The starting design was a 75-residue helical minibinder that lay with its first helix against a phosphotyrosine protein phosphatase from Microbacterium. Every structure and binding outcome described here came from computation, and none from experiment.

Target sequence: MPPLHVLFVCSRNRLRSPTAEAVFRDWPGIEVASVGLKPDAEEVATPEDIAWADLILVMEPTHKRELSRRFVPQLRDTRVVVLGIPNDYGFMDADLVERLRRVVPRHLP

Starting binder sequence: GESPEERREREKRAWYVRRQARRAVRRQLAPYLSPDQLEQVMAGVLAELEQIPPLEQLARLDEIVARHRAAVLAQ

Co-folded model of the target and the binder:
């Protein structure tokens, strides 16, 4: 079975989405990546990143709205889920890791 | 042959492997290299991965990048 391609999205790809990528890197049956939507993000989202994804997990509702505005052709059949994780955490913050482990798995195979 | 579904998955894996390789090279080697040197190492890593069976490429990526880093640091 081919893996499910999972893309984590936040604004700047420095704190929340890279933490999610790291936490779920070894989850069986998926491949993970992360990007940010702002021009100063570490990995800025491209149409190719969006087209690669089978499932997109965004941190906040504003991220879903921004994706939908910017990437209409690439999002045609792609599921986009809002995790509801606020911008209150540092990279690999223990509370963030715990929250990700609580909310992400229900969306994975 | 290869079905359209199999081709699409092969192409997505190839894209993902190249993306992960570029990210690993930038993160681990950019502090030690000029932009031209970084591009040369990146091209070398990508070429090396293409000689490896596709399903093994991600598993081999960390060791390949580590070898290039060690060679750079030995200069």
């Amino acid at each position: 079975m081919p893996p499910l391609h999972v893309l984590f999205v936040c604004s700047r790809n420095r704190l929340r989405s890279p933490t999610a990528e790291a936490v779920f890197r070894d989850w069986p049956g998926i491949e993970v990546a992360s990007v940010g939507l702002k021009p100063d993000a570490e990995e800025v989202a491209t149409p190719e990143d969006i087209a690669w994804a089978d499932l997109i997990l965004v941190m906040e509702p504003t991220h879903k709205r921004e994706l939908s505005r910017r990437f209409v052709p690439q999002l045609r059949d792609t599921r986009v889920v809002v995790l509801g994780i606020p911008n209150d955490y540092g990279f690999m913050d223990a509370d963030l890791v715990e929250r990700l482990r609580r909310v992400v798995p229900r969306h994975l195979p | 042959g290869e079905s359209p579904e199999e081709r699409r998955e092969r192409e997505k894996r190839a894209w993902y492997v190249r993306r992960q390789a570029r990210r690993a090279v930038r993160r681990q080697l950019a502090p030690y290299l000029s932009p031209d040197q970084l591009e040369q190492v990146m091209a070398g890593v990508l070429a090396e991965l293409e000689q490896i069976p596709p399903l093994e490429q991600l598993a081999r990526l960390d060791e390949i990048v580590a070898r290039h880093r060690a060679a750079v640091l030995a200069q």

The site was largely acidic, comprising the target's strand residues H5 and E31 to S34, helical residues such as E21, E48, D49 and W52, and nearby loops. Binder helix 1 faced it with E9, K12, R13, W15, Y16, R19, R23 and R26, while D62 in helix 3 formed a salt bridge with target R25. Each mutant was made from, and compared with, the best design so far, termed the template.

The first mutation, R19->K, replaced a binder arginine that formed a salt bridge with target D49 and a hydrogen bond to the S34 backbone. It was predicted to be neutral and was not kept. The lysine paired with target D49 and E43, so the added salt bridge may have offset the lost hydrogen bond.

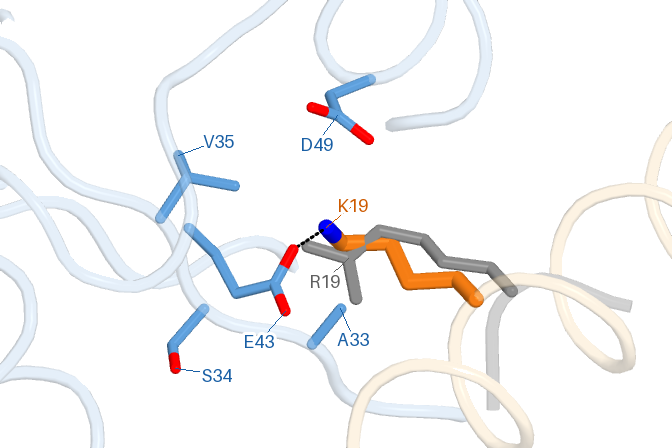
R19->K near target S34, E43 and D49, with the old side chain in gray, the new one in orange and target residues in blue. Each close-up shows one of several predicted models, with close polar atoms joined by dashes; only those that persist from model to model count as bonds in the text.

E9->W placed a large aromatic group early in helix 1, where the glutamate had rested against target P2. The mutant ranked worse. It could not be placed reliably on the target, perhaps because the indole was too bulky for this edge of the site.

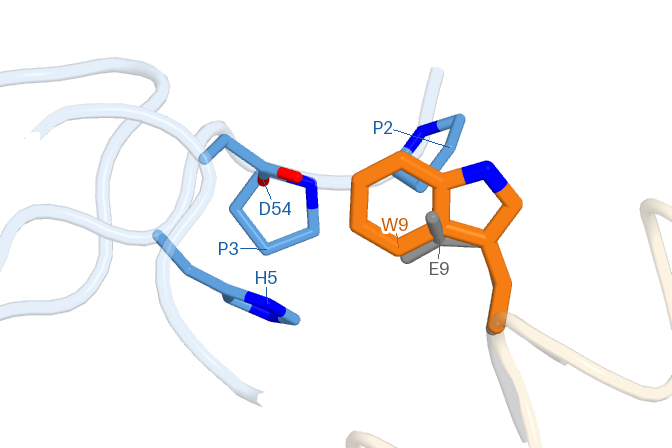
E9->W beside target P2, P3, H5 and D54.

R19->A cut the side chain that reached target S34 and D49 back to a methyl group. This was predicted to impair binding, and the binding mode became uncertain. Since lysine had been tolerated, the position probably needed enough length to reach its polar partners.

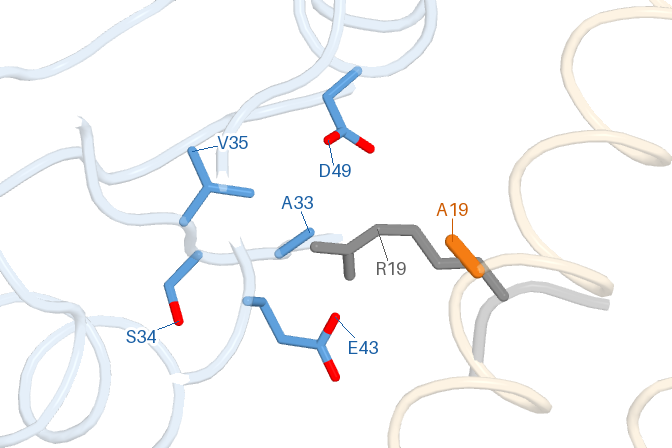
R19->A with target S34, E43 and D49.

K12->A removed a lysine that lay against target H5 and W52, hydrogen-bonded to the W52 backbone and paired with D54. The mutant was a poorer predicted binder, with no well-defined placement. Alanine presumably replaced neither the packing of the long aliphatic stem nor the charge at its tip.

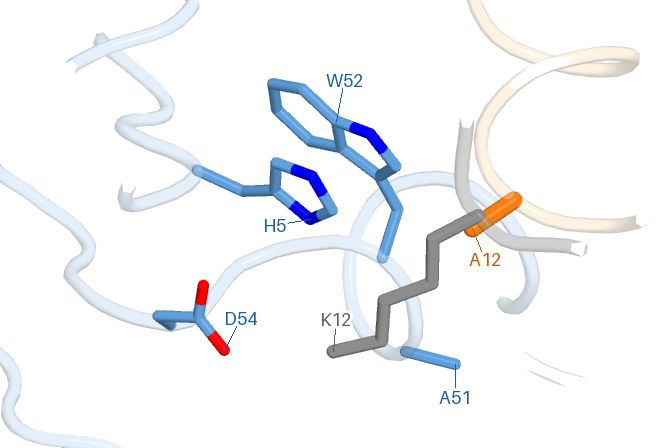
K12->A with target H5, W52 and D54.

K12->Y presented an aromatic ring to the same target residues, H5, W52 and D54. It ranked far worse, and no dependable complex emerged. Bulk alone thus seemed insufficient, and a rigid, uncharged ring may have fitted poorly where a flexible cation had been.

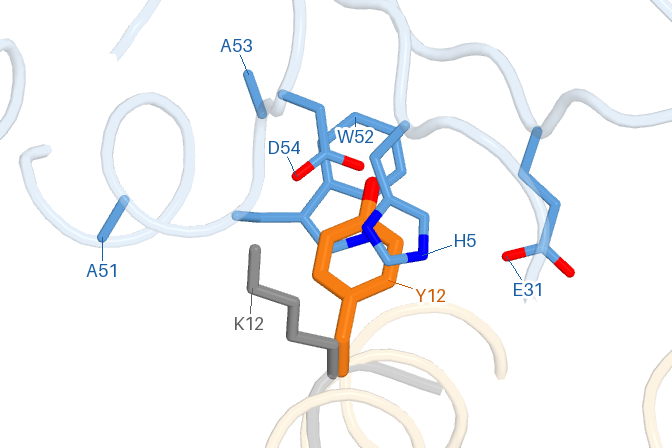
K12->Y overlaid on the template pose, near target H5, W52 and D54.

R19->Y exchanged the arginine contacting target S34 and D49 for a tyrosine. The mutant was a far better predicted binder and became the template. Y19 packed against target E21, A33 and E43 and hydrogen-bonded to E21 and the S34 backbone. Binder W15 also gained contact with target A33 and a hydrogen bond to D49, while binder R22 paired with E43. The ring probably supplied close packing while its hydroxyl satisfied polar groups, and D49 found a new partner.

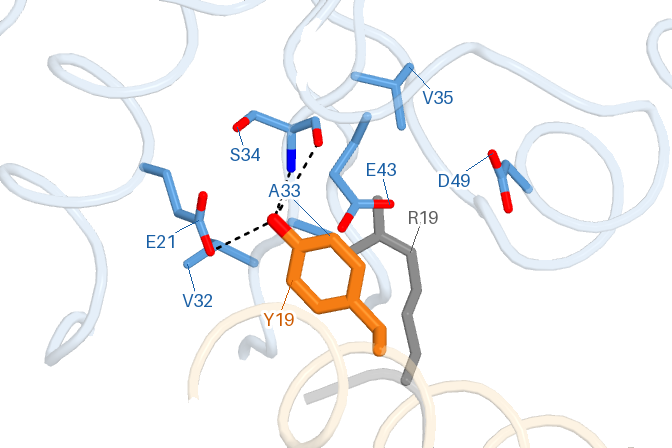
R19->Y among target E21, A33, S34, E43 and D49.

On this template, K12->L was combined with R26->N, altering the lysine at target H5, W52 and D54 and an arginine paired with target E43. The double mutant was far less likely to bind, by the model, and its position was unresolved. Salt bridges were presumably forfeited at both ends of the interface, although the two effects could not be separated.

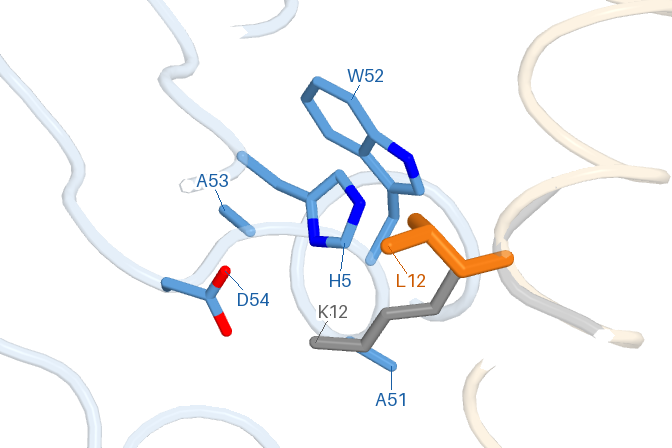
K12->L overlaid on the template pose, with target H5, W52 and D54.

W15->H shrank a ring that touched target A33, E48, D49 and W52 and hydrogen-bonded to D49. The change was predicted to be neutral, and the template stood. Histidine preserved these contacts except that with A33, while binder Y19 lost its packing on target E21 and binder R23 shifted away from E42 and E43. A smaller ring able to donate a hydrogen bond apparently sufficed.

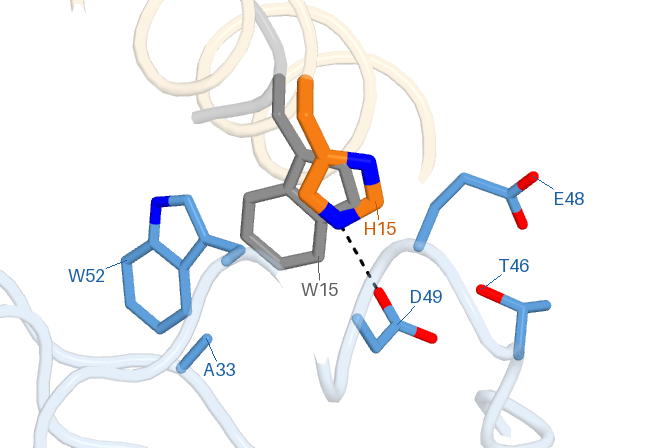
W15->H with target A33, E48, D49 and W52.

Y19->F deleted only the hydroxyl that bonded to target E21 and the S34 backbone. The mutant ranked worse. Phenylalanine still packed against target A33 and E43 and reached V35. Binder Q20 picked up a hydrogen bond to E21, but binder R22 lost its salt bridge to E43. This suggested that the tyrosine owed part of its value to its hydroxyl.

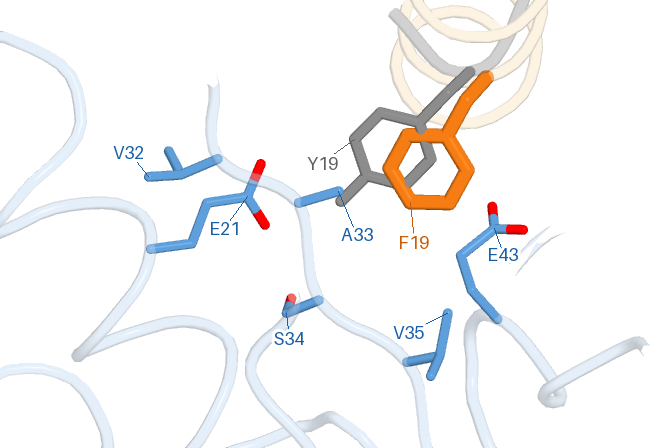
Y19->F with target E21, A33, S34, V35 and E43.

E9->K and R23->P were introduced together, reversing the charge next to target P2 and replacing an arginine that paired with target E21 and E42 and leaned on E43. They were predicted to be strongly deleterious, and no reliable arrangement was found. Proline may have distorted helix 1, though the charge reversal could also have contributed.

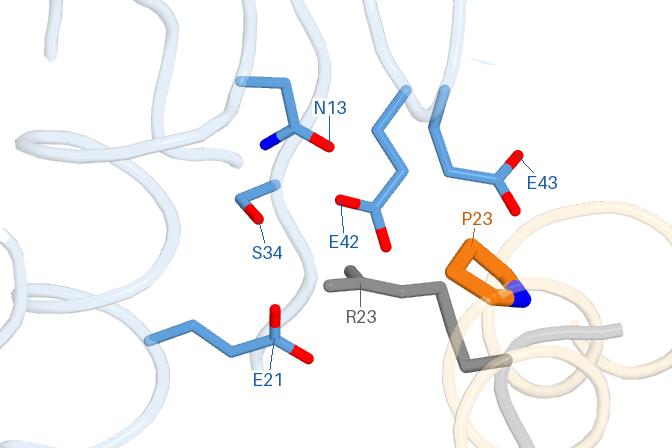
R23->P overlaid on the template pose, near target E21, E42 and E43.

The next mutant carried W15->L, at the contact with target A33, E48, D49 and W52, and R23->Q, at the contact with E21, E42 and E43. It ranked about level with the template and was not adopted. L15 still touched E48 and W52, and Q23 hydrogen-bonded to E43. Binder R26 gained a salt bridge to target E42, whereas binder K12 lost its bond to the W52 backbone. Either both mutations were tolerated or their effects cancelled.

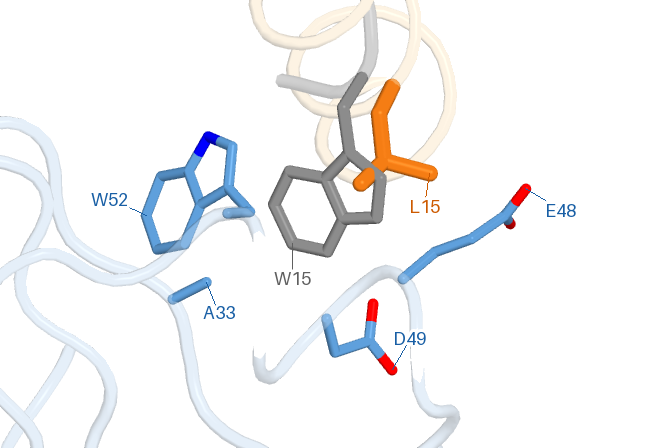
W15->L with target A33, E48, D49 and W52.

K12->A was then paired with R13->Y. The lysine engaged target H5, W52 and D54, while R13 had no persistent partner in this template. The mutant was a far poorer predicted binder and lacked a settled orientation. This agreed with the earlier result for K12->A alone, but a further cost from the tyrosine could not be excluded.

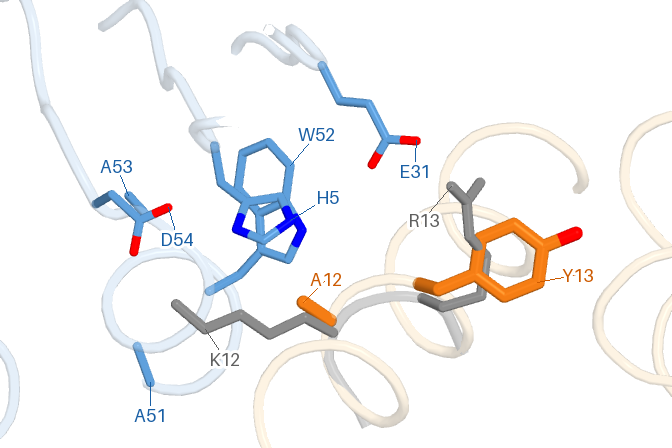
K12->A and R13->Y overlaid on the template pose, with target H5, E31, W52 and D54.

R23->P and R26->K changed the arginine facing target E21, E42 and E43 and its neighbor one turn along, which paired with E43. The combination was predicted to impair binding severely and left the complex ill-defined. Because lysine conserved the charge, suspicion fell on proline, which cannot donate a helical backbone hydrogen bond, although it was not tested alone.

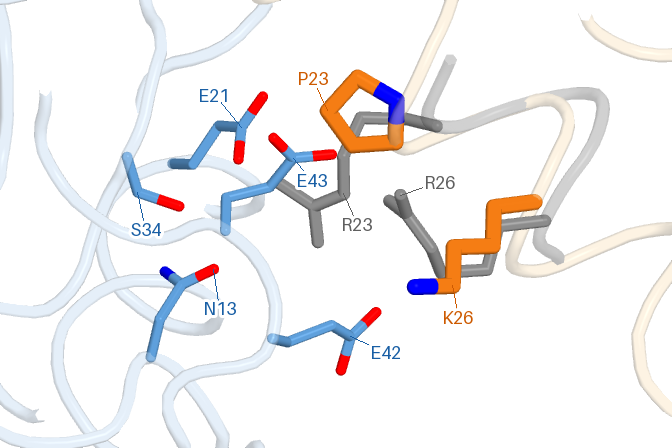
R23->P and R26->K overlaid on the template pose, with target E21, E42 and E43.

E9->Y and W15->R replaced the glutamate beside target P2 and the tryptophan lying against A33, E48, D49 and W52. The mutant ranked far worse, with no trustworthy placement. Despite the nearby acids, arginine may have been a poor substitute for a ring or hydrophobic group against W52, but the tyrosine could have shared responsibility.

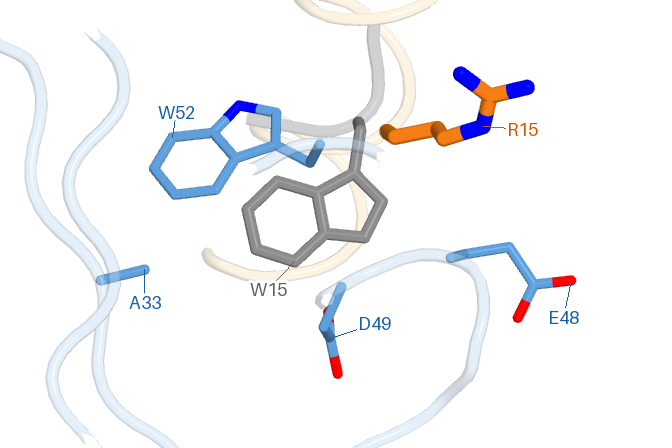
W15->R with target A33, E48, D49 and W52.

Y19->A and R26->L removed the ring at target E21, A33, S34 and E43, along with an arginine paired with E43. By the model, this mutant was far less likely to bind, and its interface could not be established. The loss of packing, hydrogen bonds and charge pairing in one region was a plausible cause.

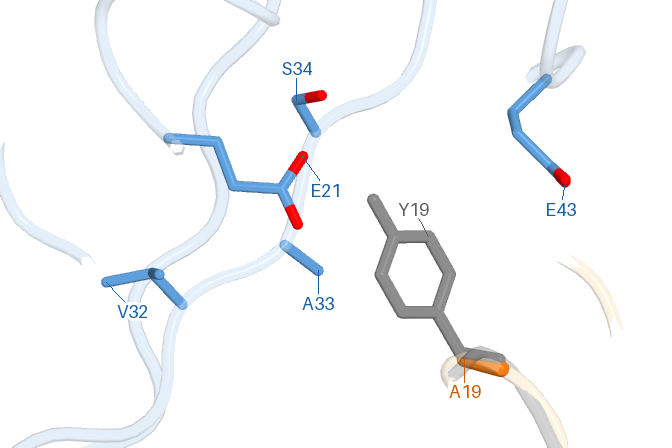
Y19->A overlaid on the template pose, with target E21, A33, S34 and E43.

E9->Y was next examined alone, at the contact with target P2. It was predicted to be deleterious. The tyrosine still touched P2 and binder R23 gained a salt bridge to target E43, so the contacts did not explain the decline. The larger decline when W15->R was also present implied that the arginine had carried its own cost.

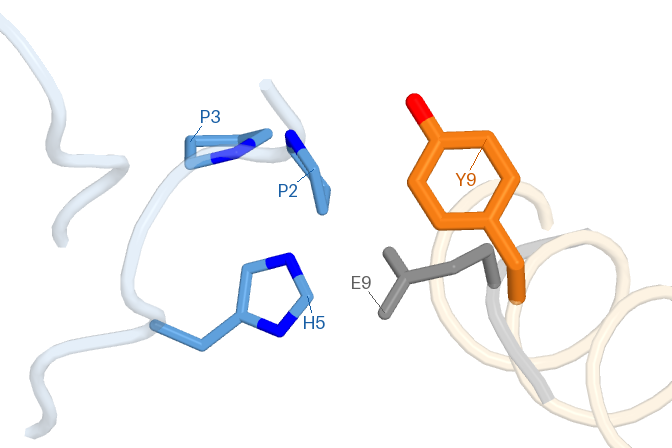
E9->Y beside target P2, P3 and H5.

Y16->R and R26->D altered a tyrosine that lay on target E31 and W52 and bonded to the V32 backbone, and an arginine paired with target E43. The mutant was a much poorer predicted binder, and where it sat was unclear. Lost aromatic packing and repulsion between the new aspartate and the acidic loop were both possible reasons.

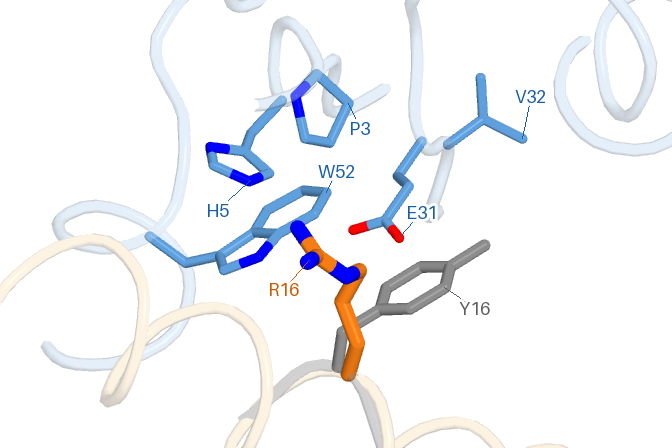
Y16->R overlaid on the template pose, with target E31, V32 and W52.

R23->Q was combined with E39->Q. The arginine contacted target E21, E42 and E43, whereas E39, in binder helix 2, had no lasting contact with the target. The pair was predicted to improve binding, and this mutant became the template. Q23 hydrogen-bonded to E43 and binder R26 gained a salt bridge to E42, although binder Y16 lost its bond to the target V32 backbone. The gain may have reflected rearranged loop contacts or the removal of a negative charge from a binder facing an acidic site, but neither mutation was isolated.

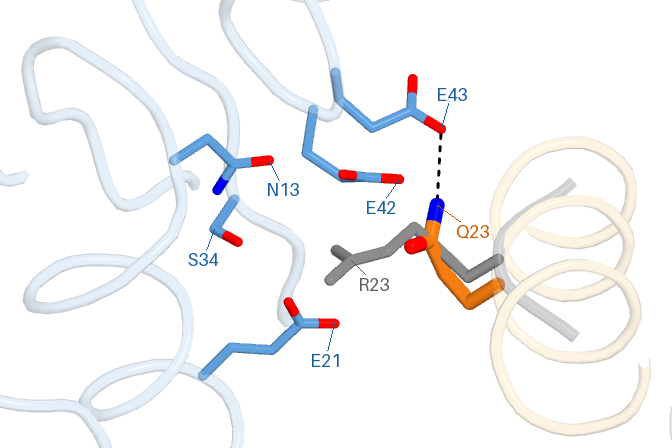
R23->Q with target E21, E42 and E43.

E9->T and R26->N shortened the residue touching target P2 and the arginine that now paired with both E42 and E43. The mutant ranked far worse. T9 made no consistent contact, and N26 only grazed E43. The shorter side chains seemed to have loosened both ends of the interface, in unknown proportion.

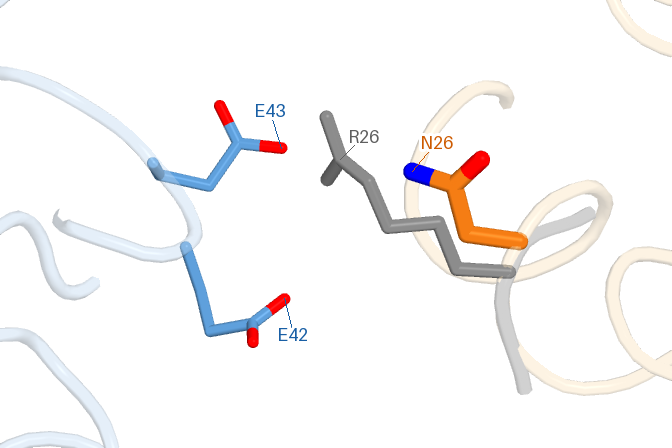
R26->N with target E42 and E43.

The best design overall carried R19->Y, R23->Q and E39->Q. It was a far better predicted binder than the starting design, and its interface was modelled with confidence.

Final binder sequence: GESPEERREREKRAWYVRYQARQAVRRQLAPYLSPDQLQQVMAGVLAELEQIPPLEQLARLDEIVARHRAAVLAQ

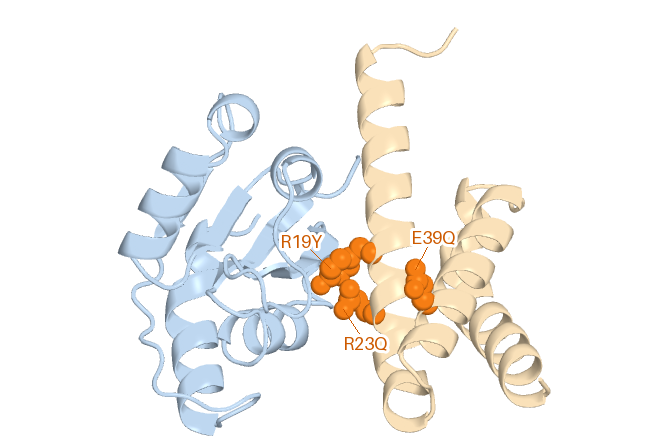
The final complex, with the target in pale blue, the binder in pale orange and side chains that differ from the start as orange spheres.

Taken together, the predictions favored an unbroken helix with an aromatic center and long cationic side chains on either side. Tyrosine at binder position 19 gave the clearest gain, packing over target A33 while bonding to E21 and the S34 backbone. Position 12 favored lysine, which lay along target H5 and W52 and reached D54. Position 15 accepted tryptophan or histidine against target E48, D49 and W52, and leucine when accompanied by R23->Q. Tyrosine at 16, glutamine at 23 and arginine at 26 were supported only by double mutants, with the latter two joining binder R22 at the target's acidic E42 and E43 loop. The predictions argued against large aromatics at 9, alanine or tyrosine at 12, arginine at 15 and loss of the hydroxyl at 19, and, less directly, against proline within helix 1 or removal of the positive charge at 26.